# Shaping a nanobody against the antidote protein VapI

The starting design is a 120-residue nanobody (VHH) with no well-defined seat on its target, the plasmid maintenance system antidote protein VapI from Micrococcales. Every structure and binding effect described here is computed, not measured.

Target sequence: MPNRNGSTLLDRTVAGEVRAEIARHRDVSVSHIAEALDIRRATLSARLNGHVPFSPSLLSDVAQLLGTSASALTARAEALIANSDRASA

Starting nanobody: QVQLQESGGGLVQPGGSLRLSCAASGSISRINSMGWYRQTPGNQRELVATINRVGKAKYADSLKGRFTISRENAENTVYLQMNSLKPEDTAIYYCKYTVLILGEGRVDYWGQGTQVTVSS

Predicted structure:
Amino acid sequence: MPNRNGSTLLDRTVAGEVRAEIARHRDVSVSHIAEALDIRRATLSARLNGHVPFSPSLLSDVAQLLGTSASALTARAEALIANSDRASA
Amino acid sequence: QVQLQESGGGLVQPGGSLRLSCAASGSISRINSMGWYRQTPGNQRELVATINRVGKAKYADSLKGRFTISRENAENTVYLQMNSLKPEDTAIYYCKYTVLILGEGRVDYWGQGTQVTVSS
Repeated sequence: MPNRNGSTLLDRTVAGEVRAEIARHRDVSVSHIAEALDIRRATLSARLNGHVPFSPSLLSDVAQLLGTSASALTARAEALIANSDRASA
Repeated sequence: QVQLQESGGGLVQPGGSLRLSCAASGSISRINSMGWYRQTPGNQRELVATINRVGKAKYADSLKGRFTISRENAENTVYLQMNSLKPEDTAIYYCKYTVLILGEGRVDYWGQGTQVTVSS
């Protein structure tokens, strides 16, 4: 990876929301998603752990498999950040 | 239980075209792949094409762009457009539905097959 330090708070929060969405589906695992998208599990795991940002296309593909959208997951991440700022304030 | 209903096979002259369809019904999985295989007498089934849930396709190298797989997710239907057909394409074409099940791995369902015959 050319830039491991490129992940923002938003990028990491999106990764968290994808992980949460995966956890809501008892018929889905990280390995199933990676196989379904024809990518290595390690590639997907690096995005899920927040080490590397999701590209828009990968986020969209994963979201579609989970029955949602990249925009919905991003909106949830933004809302969590906004709530955290208020709680900190 | 998944049931597969194939259609579109038949007799066609060399150079002709056919479009195969396969609809999956029953206990449809969120994470699935659909595809087409073909078989001639005395041989094992060989891959023709697969397409995953997000529309990413793979083809057998030998098809050289003559065949196109596509899918309609709302109807759980996969299509195979076959152009420039040759006598060597004569085979039984099988629809395959593959699901990945947590803790069990890959589970494959197969259609009954549809005959494609390319003959002058």

Numbering is sequential along each chain and follows no antibody scheme. Each mutant is made from, and compared with, the baseline, meaning the best design so far.

## R to G at position 106

R106 lies in the nanobody's CDR3 and has no assignable partner while the pose is uncertain. What happens if its side chain is removed?

Prediction: The mutant is expected to bind more weakly and is not kept. Its placement is just as uncertain, so no contact explains the loss.

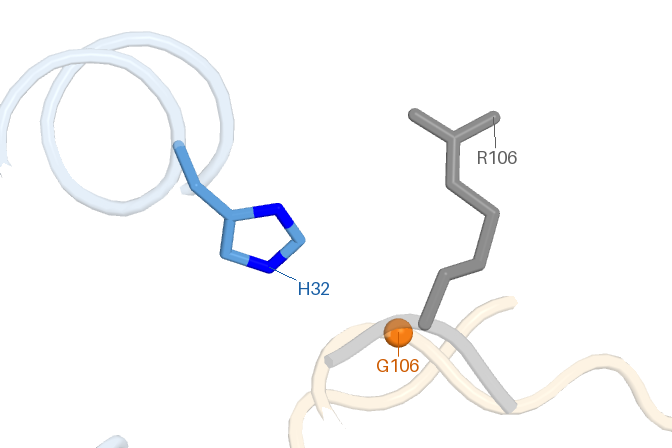
R to G at position 106 near target H32, with the old binder laid onto the new pose, the old side chain gray, the new residue orange and the target blue. These views use one predicted model apiece and draw its polar contacts as dashes; a bond that most other predictions lack is treated as absent in the text.

## R to Q at position 30

R30, in CDR1, also has no known partner. How does a neutral, polar glutamine fare in its place?

Prediction: The change is expected to reduce affinity, so R30 stays. The nanobody remains unsettled, and the cause is unknown.

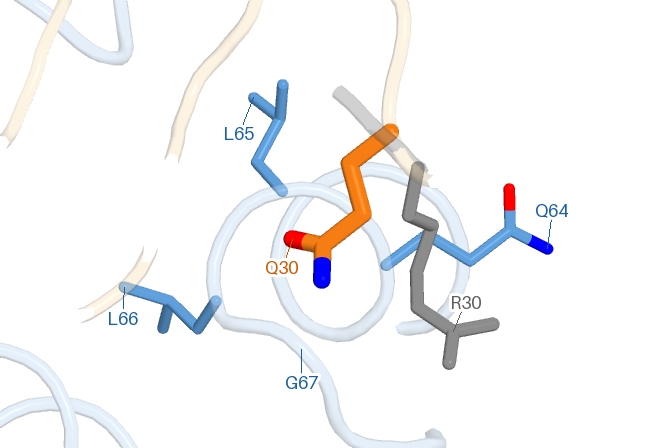
R to Q at position 30 near target Q64, L65, L66 and G67, with the old binder laid onto the new pose.

## N to E at position 52

The contacts of N52, in CDR2, are likewise undefined. What does a longer, negatively charged side chain do here?

Prediction: Glutamate is computed to be unfavorable and is dropped. There is still no reliable pose from which to read a reason.

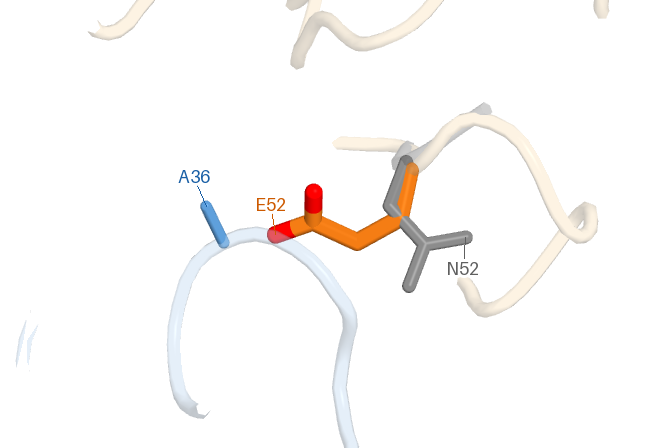
N to E at position 52 near target A36, with the old binder laid onto the new pose.

## R to Y at position 53 and L to N at position 102

Neither R53 in CDR2 nor L102 in CDR3 has an established contact. What follows when one becomes aromatic and the other polar?

Prediction: This mutant is predicted to bind more tightly and becomes the baseline. A defined pose appears, with Y53 resting against target L65. N102 hydrogen-bonds to the backbone of target R26 and lies against D27 and H32. An aromatic ring plausibly suits a leucine surface, but this mutant alone cannot divide the credit.

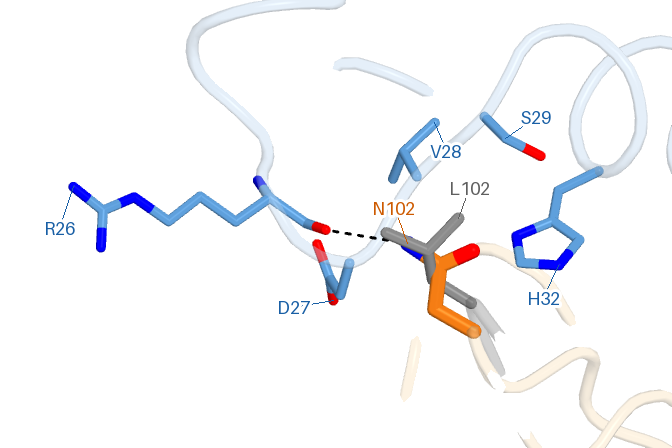
L to N at position 102, with target R26, D27, V28, S29 and H32.

## I to L at position 31

I31, in CDR1, touches target H32 and L65, which belong to separate helices. Does it matter if the side chain keeps its size but branches farther from the backbone?

Prediction: Leucine is expected to enhance affinity greatly, and it joins the baseline. L31 keeps the H32 contact and gives up L65, while the nanobody's L100 gains target A36. The different shape may let the loops settle better against the helix carrying H32 and A36.

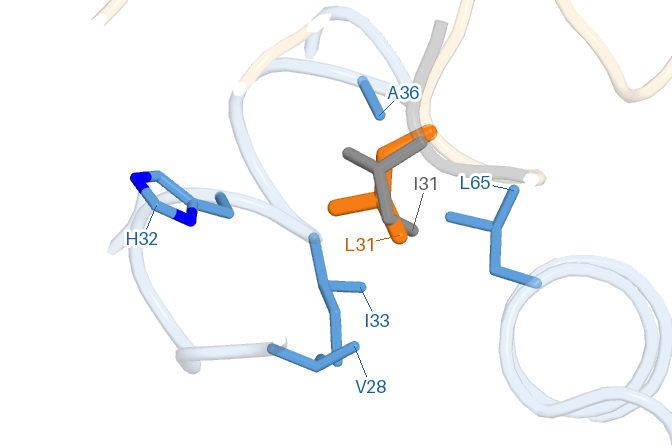
I to L at position 31, with target V28, H32, I33, A36 and L65.

## N to T at position 52

The nanobody's N52 now hydrogen-bonds to the backbone of target A36. Can threonine, another small polar residue, do the same job?

Prediction: The mutant is expected to be a much weaker binder, so N52 stays. T52 only grazes A36, and the hydrogen bond is gone. The nanobody's L31 shifts from target H32 to L65, which its V54 also picks up. Asparagine probably offers the right donor at the right reach: threonine is shorter, and the glutamate tried earlier normally cannot donate to a backbone carbonyl.

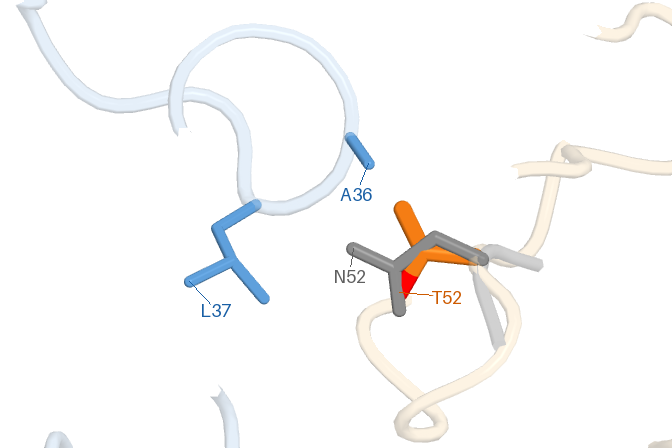
N to T at position 52, with target A36 and L37.

## Y to L at position 53 and L to S at position 100

Y53 leans on target L65, while L100 in CDR3 covers target H32, E35 and A36 along one helix. What if both become smaller?

Prediction: The pair is computed to be highly unfavorable and is discarded. The nanobody no longer has a dependable pose. Reduced nonpolar contact is a plausible cause, though either change could be responsible.

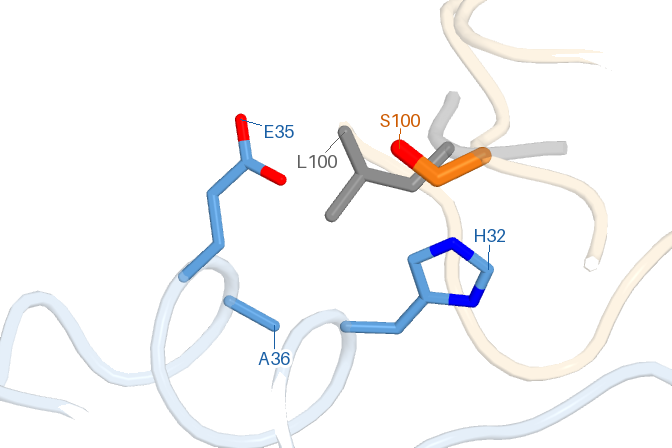
L to S at position 100, with target H32, E35 and A36.

## Y to L at position 53

Here L100 is left in place, and only the residue facing target L65 changes. Is leucine an adequate substitute for tyrosine?

Prediction: This mutant is predicted to bind far more weakly, and Y53 remains. This change alone is enough to dissolve the pose, so the previous mutant says little about S100. Greasiness seems insufficient at position 53, where the broad ring may be what counts.

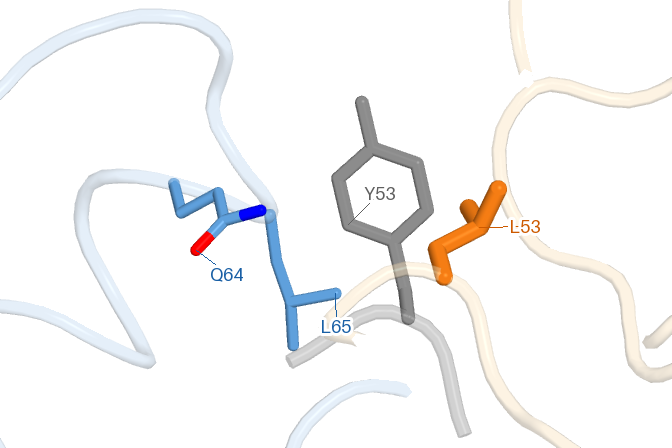
Y to L at position 53, with target Q64 and L65.

## V to I at position 54

V54, in CDR2, nestles among target L37, D61 and Q64, where two helices meet. What does one more carbon do?

Prediction: Isoleucine is inferior by the score and is not kept. It holds on to L37 and D61 but loses Q64, suggesting that the larger side chain fits this niche less well.

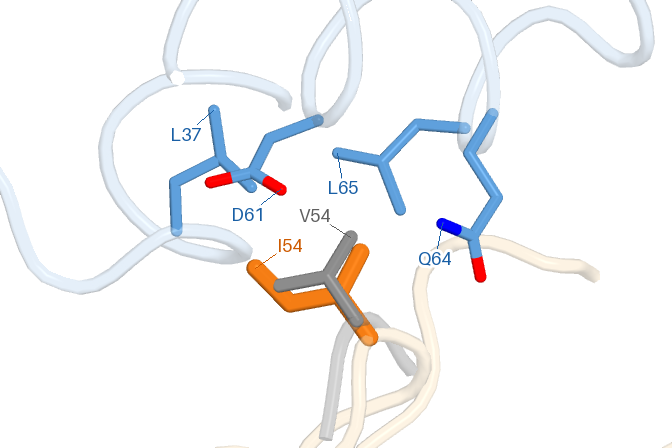
V to I at position 54, with target L37, D61, Q64 and L65.

## N to L at position 102

N102 hydrogen-bonds to the backbone of target R26 and touches D27 and H32. How does the original leucine compare, now that Y53 and L31 are present?

Prediction: The mutant is expected to be a stronger binder and becomes the baseline. L102 touches only D27, so its contacts do not explain the gain. Perhaps the hydrogen bond scarcely repays the cost of stripping water from asparagine. The result also points to Y53 as the useful half of the earlier pair.

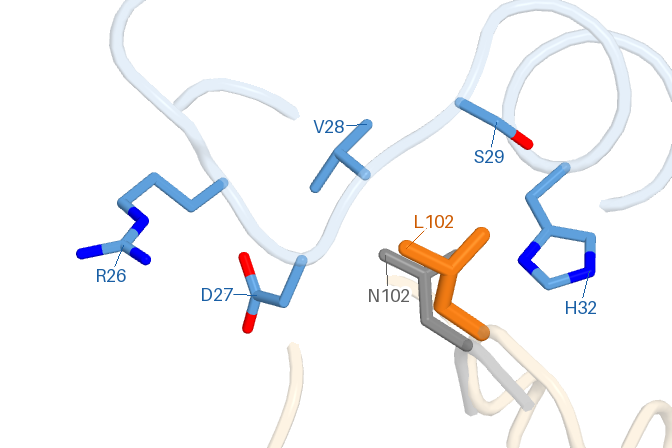
N to L at position 102, with target R26, D27, V28, S29 and H32.

## V to A at position 54 and L to N at position 102

V54 sits against target L37, D61 and Q64, and L102 against D27. What comes of trimming the first while returning the second to asparagine?

Prediction: Together they are expected to reduce affinity sharply, and neither is kept. The pose becomes unreliable. The previous baseline held its pose with N102 and differs from this mutant only at position 54, which implicates alanine. It is probably too small to fill the niche.

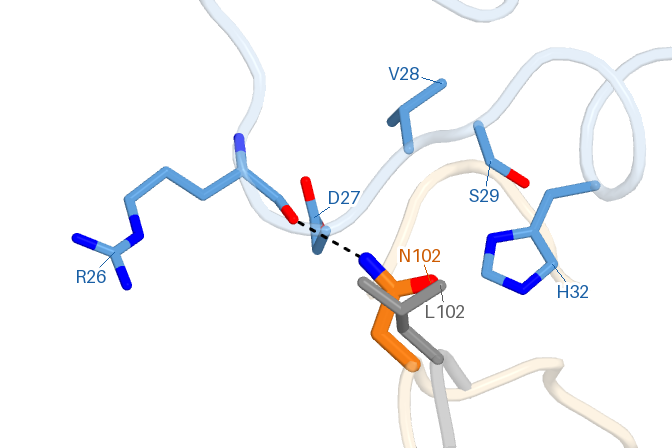
L to N at position 102, with target R26, D27, V28, S29 and H32.

## L to S at position 31

In the current baseline, L31 lies against target V28 and H32. How does a small polar residue fare there?

Prediction: Serine is predicted to bind much more weakly, so L31 stays. S31 merely brushes H32, A36 and L65, and the nanobody's L100 loses target A36. That contact arrived with L31, supporting the idea that leucine helps seat more than its own loop.

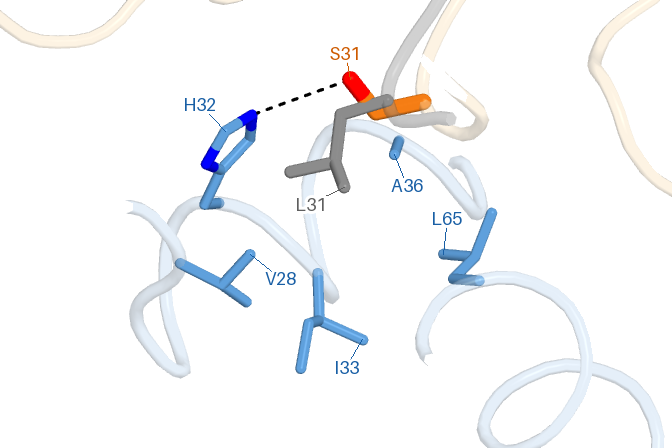
L to S at position 31, with target V28, H32, I33, A36 and L65.

## L to P at position 31

Proline is nonpolar, like the leucine it replaces beside target V28 and H32. What does its ring do to the design?

Prediction: The change is computed to be strongly unfavorable and is rejected. No clear pose survives. Proline lacks leucine's reach and may also distort the CDR1 backbone.

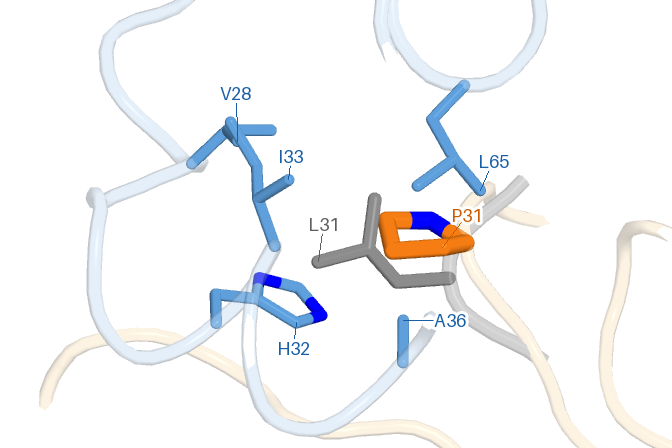
L to P at position 31, with target V28, H32, I33, A36 and L65.

## G to D at position 103

G103, in CDR3, makes no lasting contact with the target. Does adding an acidic side chain matter?

Prediction: Expected affinity is essentially unchanged, and the baseline keeps glycine. D103 finds no regular partner either, so its charge probably stays in the solvent.

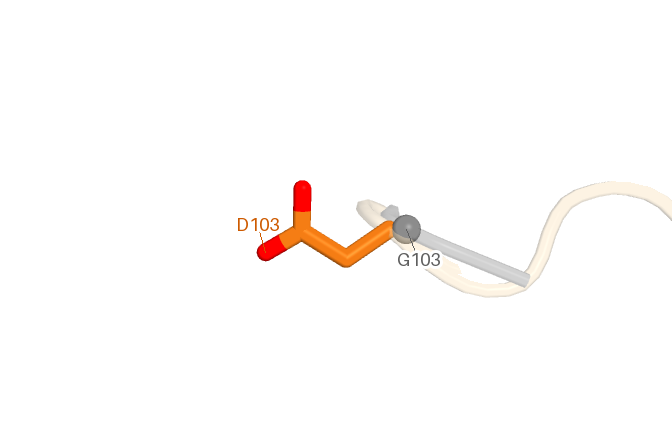
G to D at position 103, with no target residue close enough to be drawn.

## I to T at position 101 and R to H at position 106

In CDR3, I101 only skims target H32, while R106 forms a salt bridge with target E35. What happens with threonine and histidine in their places?

Prediction: The mutant is expected to bind more weakly and is set aside. The backbone of T101 hydrogen-bonds to H32, and H106 makes a hydrogen bond to E35 in place of the salt bridge. The nanobody's Y53 gains target Q64, while its L31 loses V28. Losing the charge pair would fit the earlier result with G106, but neither change is isolated here.

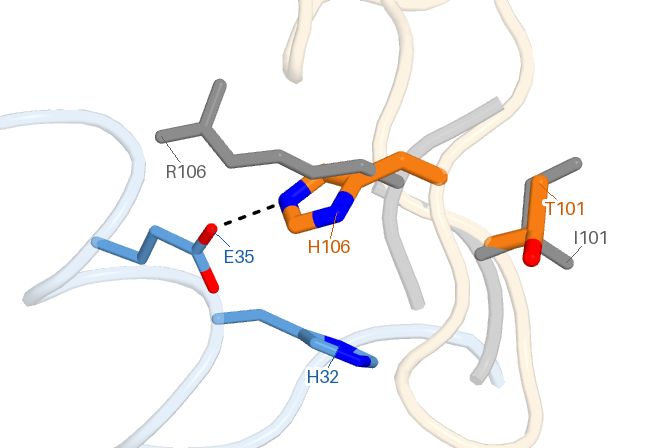
R to H at position 106 and I to T at position 101, with target H32 and E35.

## I to V at position 101

I101 has just its faint contact with target H32. What is the effect of shortening it by one carbon?

Prediction: The two designs are about level by the score, and I101 stays. V101 touches H32 just as lightly, so the missing carbon probably contributes little.

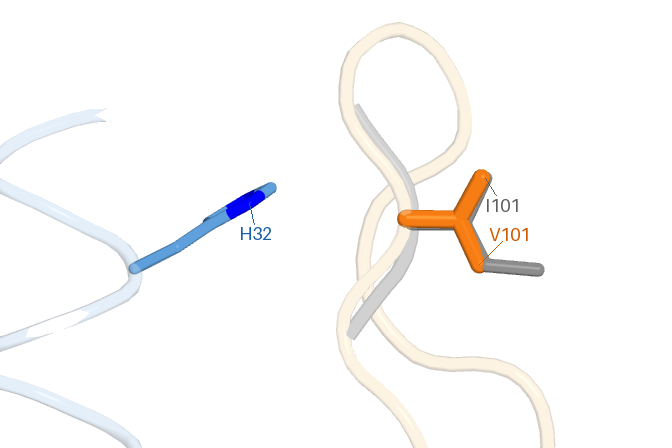
I to V at position 101, with target H32.

## V to Y at position 54 and L to Y at position 102

V54 contacts target L37, D61 and Q64, and L102 contacts D27. How do aromatic rings fare at both sites?

Prediction: This mutant is expected to be a far weaker binder and is not kept. Its placement on the target becomes uncertain. Crowding at position 54 would agree with the isoleucine result, but Y102 may share the blame.

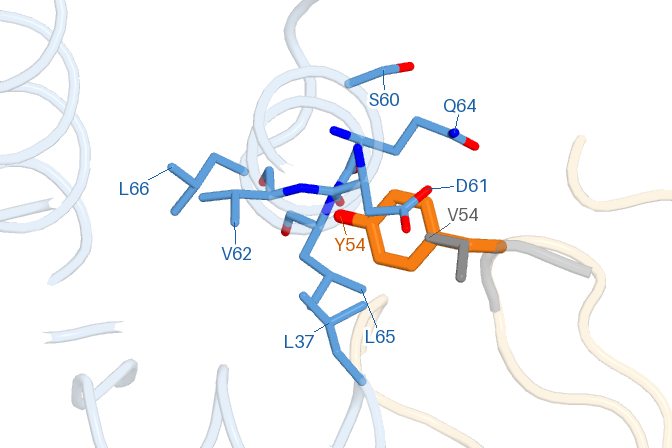
V to Y at position 54 with target L37, S60, D61, V62, Q64, L65 and L66, the mutant laid onto the earlier design's pose.

## The resulting design

The best design carries two changes from the start, I to L at position 31 and R to Y at position 53. It is predicted to bind far more tightly than the starting nanobody, with a confidently modelled interface.

Final nanobody: QVQLQESGGGLVQPGGSLRLSCAASGSISRLNSMGWYRQTPGNQRELVATINYVGKAKYADSLKGRFTISRENAENTVYLQMNSLKPEDTAIYYCKYTVLILGEGRVDYWGQGTQVTVSS

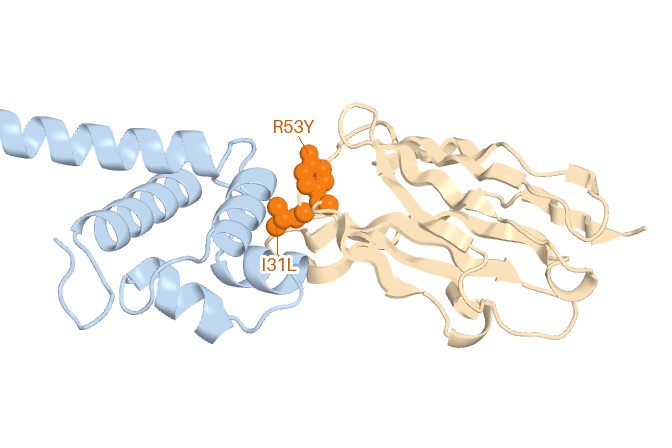
The whole final complex, with the target pale blue, the nanobody pale orange and the side chains that differ from the start as orange spheres.

## What VapI wants from a binder

The predictions favor closely fitted nonpolar side chains on two target helices. On the binder, that means leucine at 31 against target V28 and H32, tyrosine at 53 against L65, and valine at 54 among L37, D61 and Q64. Binder L100 covers H32, E35 and A36, though it is never changed alone. At the edge, leucine is preferred to asparagine at 102, beside target D27.

Polar and charged residues complete the modelled interface. Binder N52 bonds to the backbone of target A36, R106 pairs with E35, and R30 rests on L65 and G67. Binder K56 and K58, both untested, form salt bridges with target D38. Positions 101 and 103 tolerate valine and aspartate, respectively.

The predictions argue against isoleucine, serine or proline at 31, leucine at 53, and either shrinking or enlarging V54. They also discourage replacing N52, R30 or R106. Here they favor a side chain of the right shape over one that simply makes more contacts.